Scientist: The target is a histidine phosphatase family protein from Mucilaginibacter: MKKLLLIRHAKAVHDLSYDDFERPLRKSGIKDAEFMAERLLAEKIIPQKLFTSPALRTLSTADIFTQFLSLSKPKEDIRIYEASRLTLVNLINGFDDKFDFVGLVGHNPAMEQVIHYLTGQLVDFPTCAIALIEFEMDSWEMISAGMGTVKWYSIPKED

The starting design is a 63-residue minibinder: MSEKTFKVLLNRFLEMIAKRKDPEESARKVKAAFVEVVSDDQNEEMSKAFEELLKELRKKKGQ

This is the structural model for those sequences.
């Protein structure tokens, strides 16, 4: 069995004076990330490894989750930044099979598109939303369209 | 902001600023975004840490 935790980065500032890559999280985004990280901890939903886009907003989101869940440093992968659905699926297919539970912090619309591609489910995926997808597979390489099921889904304002 | 969140984000900011072509501008932008988010003590710690980093970077540039 393989498990994939998809996390959309928390809310960032919308000030045009920042380069997109360097837009920091805003106060509400930091609060949401802390809240959602505590929720994962309480539910015992803890990935073995966390990948992230190197954009400041995704890195900062990943840092907060890593601190709360006591994970090793997030693994940066530039392919996640502004990725297409295809690019993300290819990245997921390349995960090391010694890890059965991997998390990924990324961007929309790719997050929603990947969830739909892997599961057939349409979910609203606002900033800091989290989806846990499970696959009845032993290899990341074999994961493709429709093979996953959303087993847990949460957003910052929902119990 | 909680102390553990502040510490992890501060470390991230220092790493990012150190790698930028214009570290002083990057530091100013981060401070501007966070002045209303952090406590007074956290703001002092962040400002001191950024100033220390920028001094070290200027020294490397061959002042």
């Amino acid at each position: 069995m393989k498990k994939l935790l998809l996390i959309r980065h928390a809310k960032a500032v919308h000030d045009l004076s920042y380069d997109d890559f360097e837009r920091p999280l805003r106060k509400s985004g930091i609060k949401d990330a802390e809240f959602m990280a505590e929720r994962l901890l309480a539910e015992k939903i803890i990935p073995q490894k966390l990948f992230t886009s190197p954009a400041l907003r995704t890195l900062s989101t990943a840092d907060i989750f890593t601190q709360f869940l006591s994970l090793s440093k997030p693994k940066e992968d530039i392919r996640i930044y502004e990725a297409s659905r295809l690019t993300l699926v290819n990245l997921i297919n390349g995960f090391d099979d010694k890890f059965d539970f991997v998390g990924l912090v990324g961007h929309n619309p790719a997050m929603e598109q990947v969830i739909h591609y892997l599961t057939g489910q349409l979910v609203d995926f606002p900033t800091c939303a989290i989806a846990l997808i499970e696959f009845e597979m032993d290899s990341w390489e074999m994961i493709s369209a429709g093979m996953g099921t959303v087993k847990w889904y949460s957003i910052p304002k929902e119990d | 902001m909680s102390e553990k969140t502040f510490k992890v984000l501060l470390n991230r900011f220092l790493e990012m600023i150190a790698k930028r072509k214009d570290p002083e501008e990057s530091a100013r932008k981060v401070k501007a975004a966070f002045v209303e988010v952090v406590s007074d003590d956290q703001n002092e710690e962040m400002s001191k840490a950024f100033e220390e980093l920028l001094k070290e970077l200027r020294k490397k540039k061959g002042q």

How does it sit?

Colleague: Its first helix lies against target Leu56, Ile64 and their neighbours, with salt bridges to target Asp63, Lys73 and Glu76. The following loop reaches target Glu22, and the second helix meets target Tyr18, Pro24, Lys27 and Ile30. All structures and outcomes here are computed predictions, plausible but unverified by measurement.

Scientist: Binder Val8 touches target Asp63, and binder Arg20 forms a salt bridge with target Glu22. Would a candidate with valine 8 to asparagine and arginine 20 to lysine be preferred over the start?

Colleague: No, the start is predicted to bind far better and remains the running best. The candidate has no reliable placement, so neither mutation can be singled out.

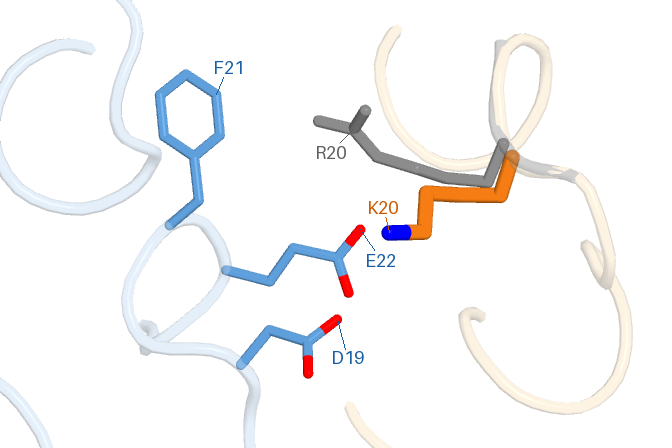
Arginine 20 to lysine, overlaid on the earlier pose, with the old side chain gray, the new orange, and target Asp19, Phe21 and Glu22 blue. Each close-up shows one of several predicted models, with close polar atoms joined by dashes; the text follows the consensus of the predictions, so the two can differ.

Scientist: Binder Lys29 hydrogen-bonds with target Ser17 and Tyr18 and rests against that tyrosine. Does lysine 29 to arginine favour binding or disfavour it?

Colleague: It disfavours predicted binding. Arginine makes the same contacts, so they leave the loss unexplained.

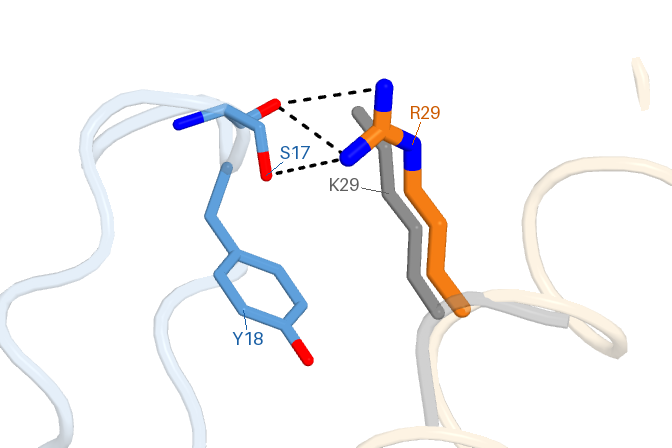
Lysine 29 to arginine beside target Ser17 and Tyr18.

Scientist: Binder Arg12 touches target Leu59 and pairs with target Asp63 and Glu76, while binder Met16 meets target Leu56. Is a candidate with arginine 12 to glutamine and methionine 16 to glutamine stronger?

Colleague: No, it is predicted to be far weaker, with no dependable pose. Lost charge pairing and lost hydrophobic contact may both contribute.

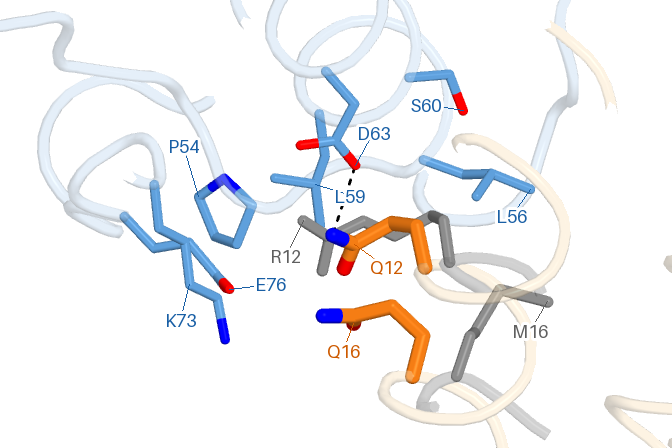
Arginine 12 and methionine 16 to glutamine near target Leu56, Leu59, Asp63 and Glu76.

Scientist: Binder Val30 has no consistent target contact. Would the valine 30 to isoleucine candidate bind less well?

Colleague: No, it is expected to bind better and becomes the running best. Isoleucine just grazes target Leu56, so its extra carbon may help fill space beside that hydrophobic side chain.

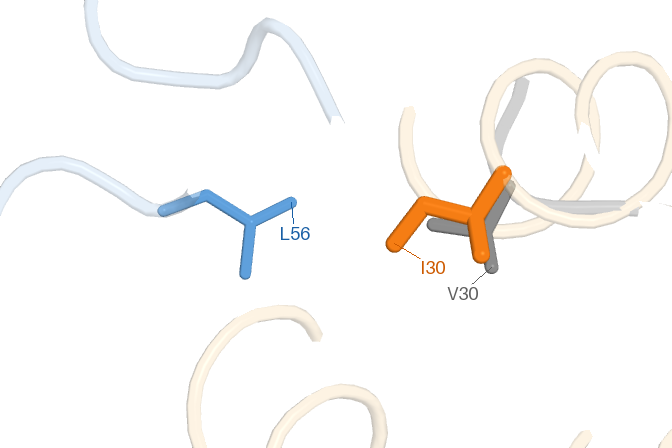
Valine 30 to isoleucine beside target Leu56.

Scientist: Binder Arg20 pairs with target Glu22, and binder Glu36 brushes target Lys27. Do arginine 20 to methionine and glutamate 36 to aspartate together hurt or help?

Colleague: They help predicted binding, and both carry forward. Met20 lies against target Glu22 without a salt bridge, and Asp36 still brushes target Lys27. Binder Ser26 gains a hydrogen bond to target Glu22 as binder Met16 loses touch with it, and binder Val8 reaches target Gln67. The interface may be settling into a better fit.

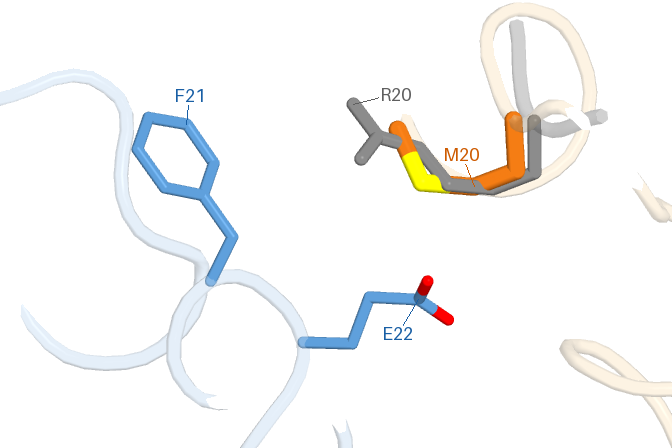
Arginine 20 to methionine beside target Phe21 and Glu22.

Scientist: Binder Leu9 contacts target Ile30, Ser60 and Ile64, and binder Phe34 contacts target Pro24 and Ile30. Any benefit from leucine 9 to isoleucine with phenylalanine 34 to isoleucine?

Colleague: None; the pair is a large predicted liability. Ile9 keeps target Ser60 and Ile64, while Ile34 only skims target Leu25. Although binder Ala33 picks up target Pro24, both mutated positions lose target Ile30, which probably loosens the hydrophobic packing.

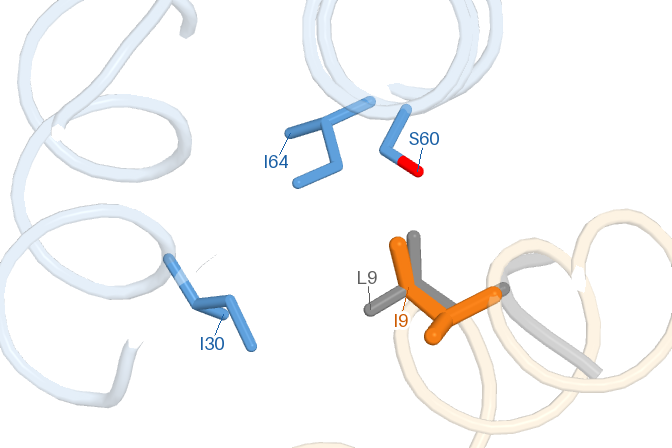
Leucine 9 to isoleucine among target Ile30, Ser60 and Ile64.

Scientist: Binder Val37 rests on target Lys27. Would valine 37 to tyrosine be preferred?

Colleague: No; neither is predicted to bind better, so valine stays. Tyrosine touches target Arg26, Lys27 and Ile30 and hydrogen-bonds to that lysine's backbone, but the added contacts bring no evident gain.

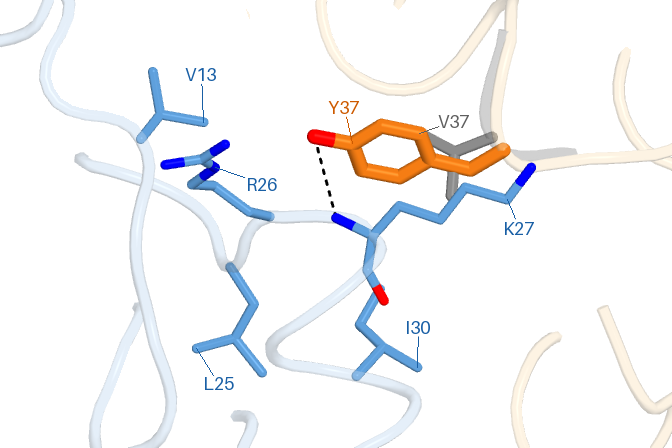
Valine 37 to tyrosine near target Arg26, Lys27 and Ile30.

Scientist: Binder Arg12 now lies along target Leu56 and Leu59 while bridging to target Asp63 and Glu76. Does arginine 12 to leucine favour binding or disfavour it?

Colleague: It strongly disfavours modelled binding, and the placement becomes uncertain. Leucine presumably suits the target's leucines but offers its acidic groups no polar partner.

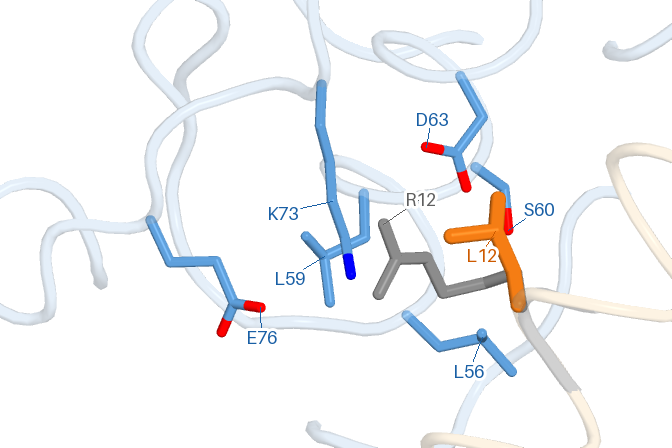
Arginine 12 to leucine, overlaid on the earlier pose, near target Leu56, Leu59, Asp63 and Glu76.

Scientist: Binder Asp36 grazes target Lys27, and binder Glu52, in the third helix, has no lasting target contact. Is a candidate with aspartate 36 to glutamate and glutamate 52 to lysine stronger?

Colleague: No, it is predicted to be equivalent and is not kept. Contacts at both positions are unchanged. Since restoring Glu36 seems harmless, Met20 probably accounts for the earlier gain.

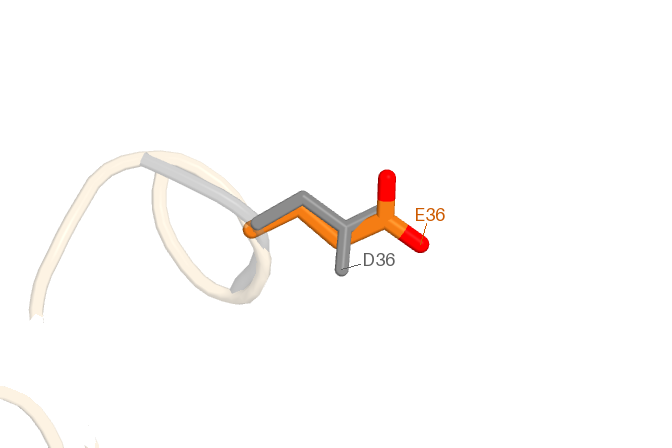
Aspartate 36 to glutamate, with no target residue close enough to draw.

Scientist: Binder Lys29 hydrogen-bonds to the backbone of target Ser17 and meets target Tyr18. Would the lysine 29 to leucine candidate bind less well?

Colleague: No, about as well by prediction, and lysine stays. Leucine loses that bond but leans on both residues and keeps the binder's backbone hydrogen bond to target Tyr18. Positive charge appears dispensable here.

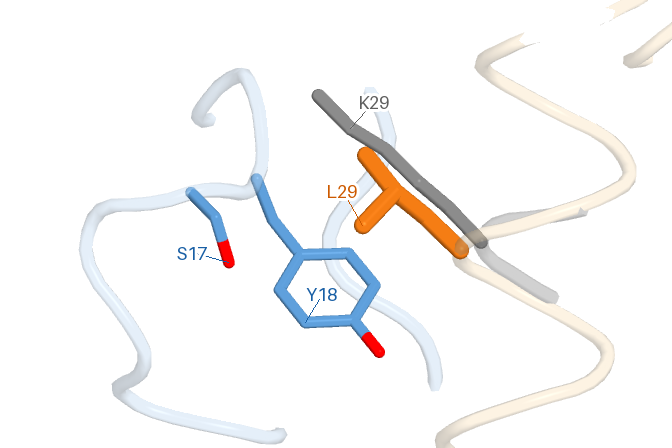
Lysine 29 to leucine beside target Ser17 and Tyr18.

Scientist: Given binder Arg12's salt bridges to target Asp63 and Glu76, does arginine 12 to lysine hurt or help?

Colleague: It hurts predicted binding greatly, leaving no trustworthy pose. Charge alone seems insufficient; lysine may lack the hydrogen-bonding geometry this site needs.

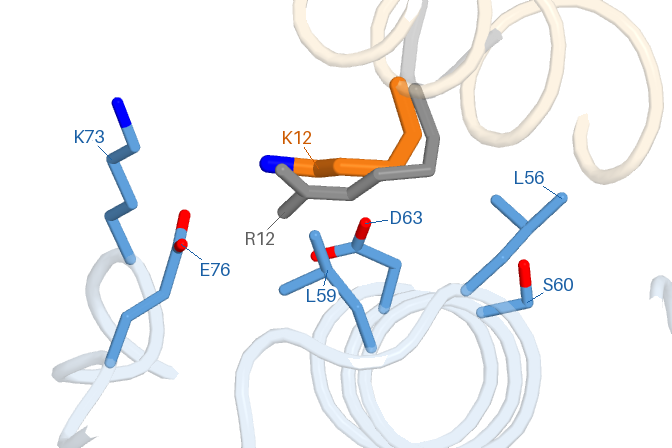
Arginine 12 to lysine near target Ser60, Asp63 and Glu76.

Scientist: Binder Val8 sits against target Asp63 and Gln67. Any benefit from valine 8 to leucine?

Colleague: None; it is a predicted liability. Leucine keeps both contacts and adds target Ile64, but binder Thr5 and Leu9 lose their hold on that residue. The larger side chain may displace its neighbours.

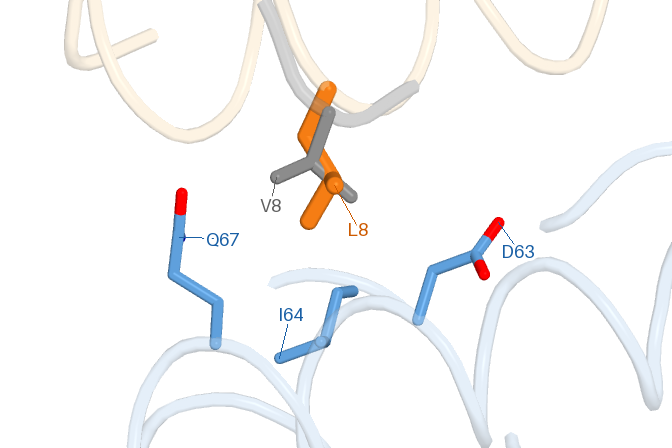
Valine 8 to leucine beside target Asp63, Ile64 and Gln67.

Scientist: Binder Asp36 only just reaches target Lys27. Would aspartate 36 to alanine be preferred?

Colleague: No; computed binding is similar, and aspartate stays. Alanine keeps the glancing contact, while binder Ile30 settles against target Leu56. An acid at position 36 seems unnecessary.

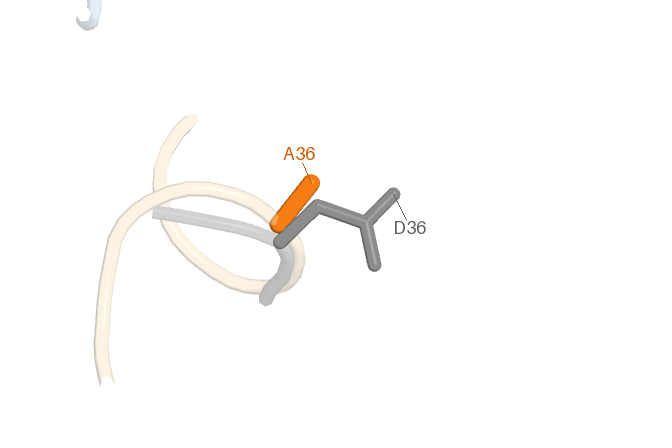
Aspartate 36 to alanine, with no target residue near enough to show.

Scientist: In the running best, binder Ile30 lightly touches target Leu56. Does isoleucine 30 to methionine favour binding or disfavour it?

Colleague: It disfavours predicted binding, despite fuller contact with target Leu56. The contacts do not explain this, though a compact branched side chain may fit better than a flexible one.

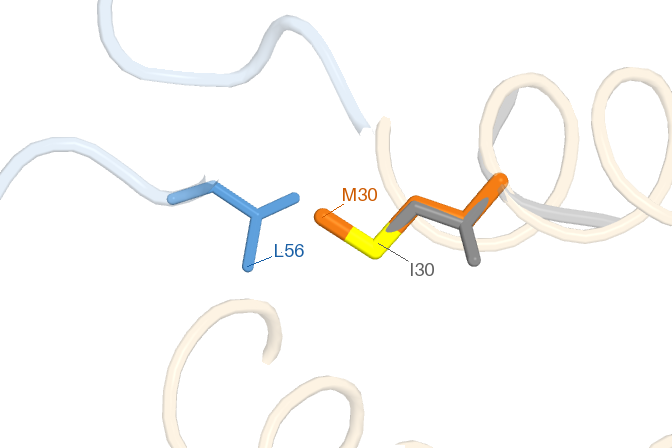
Isoleucine 30 to methionine beside target Leu56.

Scientist: Binder Arg12 pairs with target Asp63 and Glu76, and binder Met20 touches target Glu22. Is a candidate with arginine 12 to phenylalanine and methionine 20 to tyrosine stronger?

Colleague: No, it is predicted to be far weaker and cannot be placed reliably. A nonpolar ring at position 12 probably suits those acids poorly, although the tyrosine may contribute too.

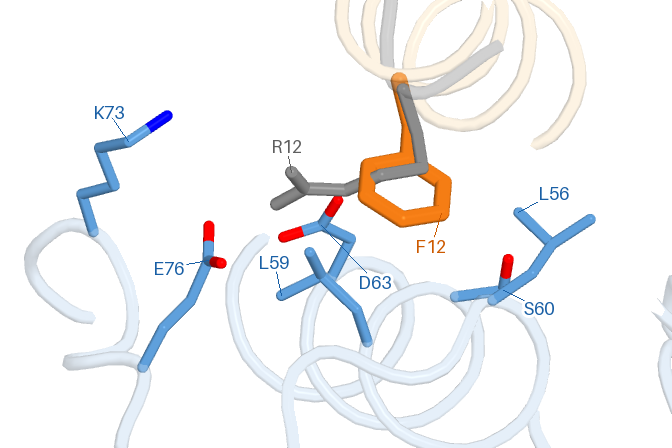
Arginine 12 to phenylalanine near target Leu59, Asp63 and Glu76.

Scientist: Starting from those same contacts, would a candidate with arginine 12 to asparagine and methionine 20 to arginine bind less well?

Colleague: No, it is expected to bind about as well, leaving the running best unchanged. Asn12 hydrogen-bonds to target Ser60 and Asp63, and Arg20 forms salt bridges with target Asp19 and Glu22. Binder Met16 regains target Glu22, but binder Leu9 loses target Ile64, and binder Glu15 approaches the like-charged target Glu76. The new polar bonds may offset the losses, though neither mutation's share is clear.

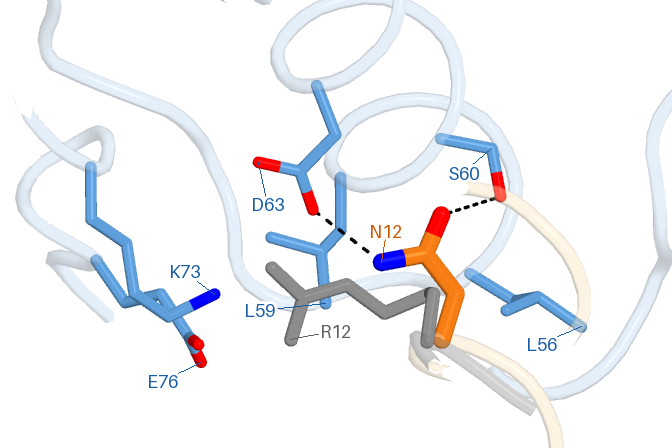
Arginine 12 to asparagine near target Ser60, Asp63 and Glu76.

Scientist: Binder Ala27, in the second helix, makes no persistent target contact. Does alanine 27 to methionine hurt or help?

Colleague: Neither, by prediction, so alanine stays. Binder Lys29 gains packing against target Ser17, but the methionine itself does not engage the target, which probably explains the indifference.

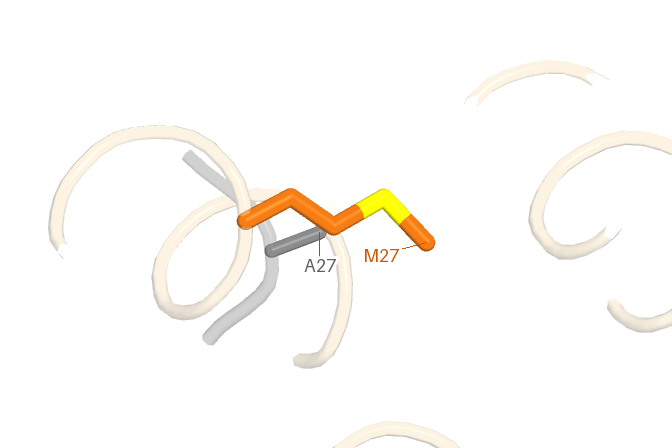
Alanine 27 to methionine, with no target residue close enough to appear.

Scientist: Binder Met16 rests against target Leu56. Any benefit from methionine 16 to phenylalanine?

Colleague: Yes, a predicted benefit, and it joins the running best. The ring contacts target Phe21, Glu22, Leu56 and Leu59. Binder Met20 also reaches target Phe21, and binder Ile30 closes against target Leu56. A broad, rigid ring probably covers this largely hydrophobic patch better than methionine's thin chain.

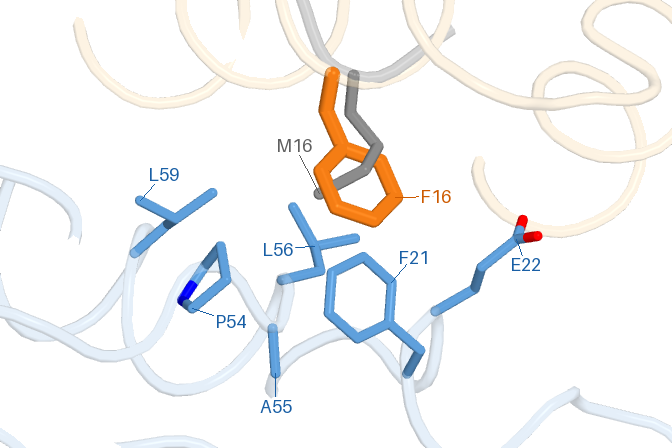
Methionine 16 to phenylalanine among target Phe21, Glu22, Leu56 and Leu59.

Scientist: Binder Ala32 skims target Tyr18. Would alanine 32 to phenylalanine be preferred?

Colleague: No; neither is predicted to bind better, and alanine stays. The ring also only skims target Tyr18, so the position seems too peripheral to use the bulk.

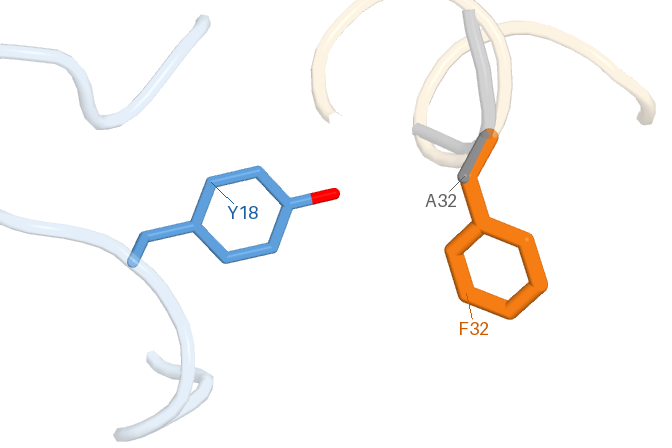
Alanine 32 to phenylalanine near target Tyr18.

Scientist: Which design is best overall?

Colleague: The one carrying valine 30 to isoleucine, arginine 20 to methionine, glutamate 36 to aspartate and methionine 16 to phenylalanine. It is predicted to bind far better than the start, with a confidently modelled interface. Its sequence is: MSEKTFKVLLNRFLEFIAKMKDPEESARKIKAAFVDVVSDDQNEEMSKAFEELLKELRKKKGQ

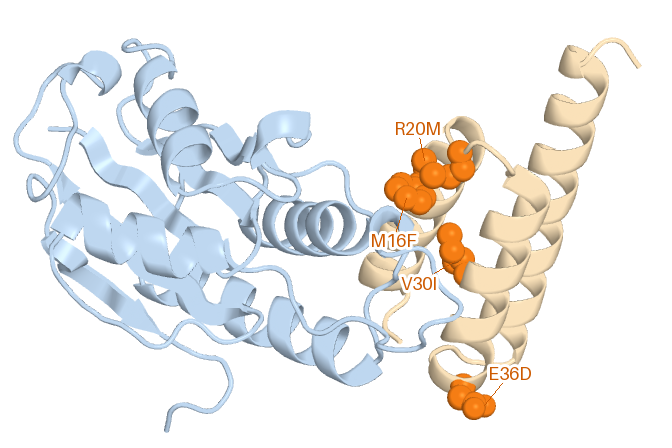
The final complex, with the target pale blue, the binder pale orange and side chains differing from the start as orange spheres.

Scientist: What does this target want from a binder?

Colleague: The predictions favour hydrophobic cover around target Phe21, Leu56 and Leu59, supplied by binder Phe13, Phe16, Met20 and Ile30. They also favour keeping binder Leu9 and Phe34 against target Ile30, and a small valine at binder position 8. Binder position 12 appears to need a well-placed polar partner for target Asp63: arginine serves, as does asparagine when accompanied by Arg20.

On the binder, they argue against leucine or lysine at 12, leucine at 8, arginine at 29 and methionine at 30. Glutamine and phenylalanine at 12 are suspect too, though seen only in paired mutations. Positions 27, 32, 36, 37 and 52 tolerate the changes tried without gaining from them, and extra contact alone does not ensure better predicted binding.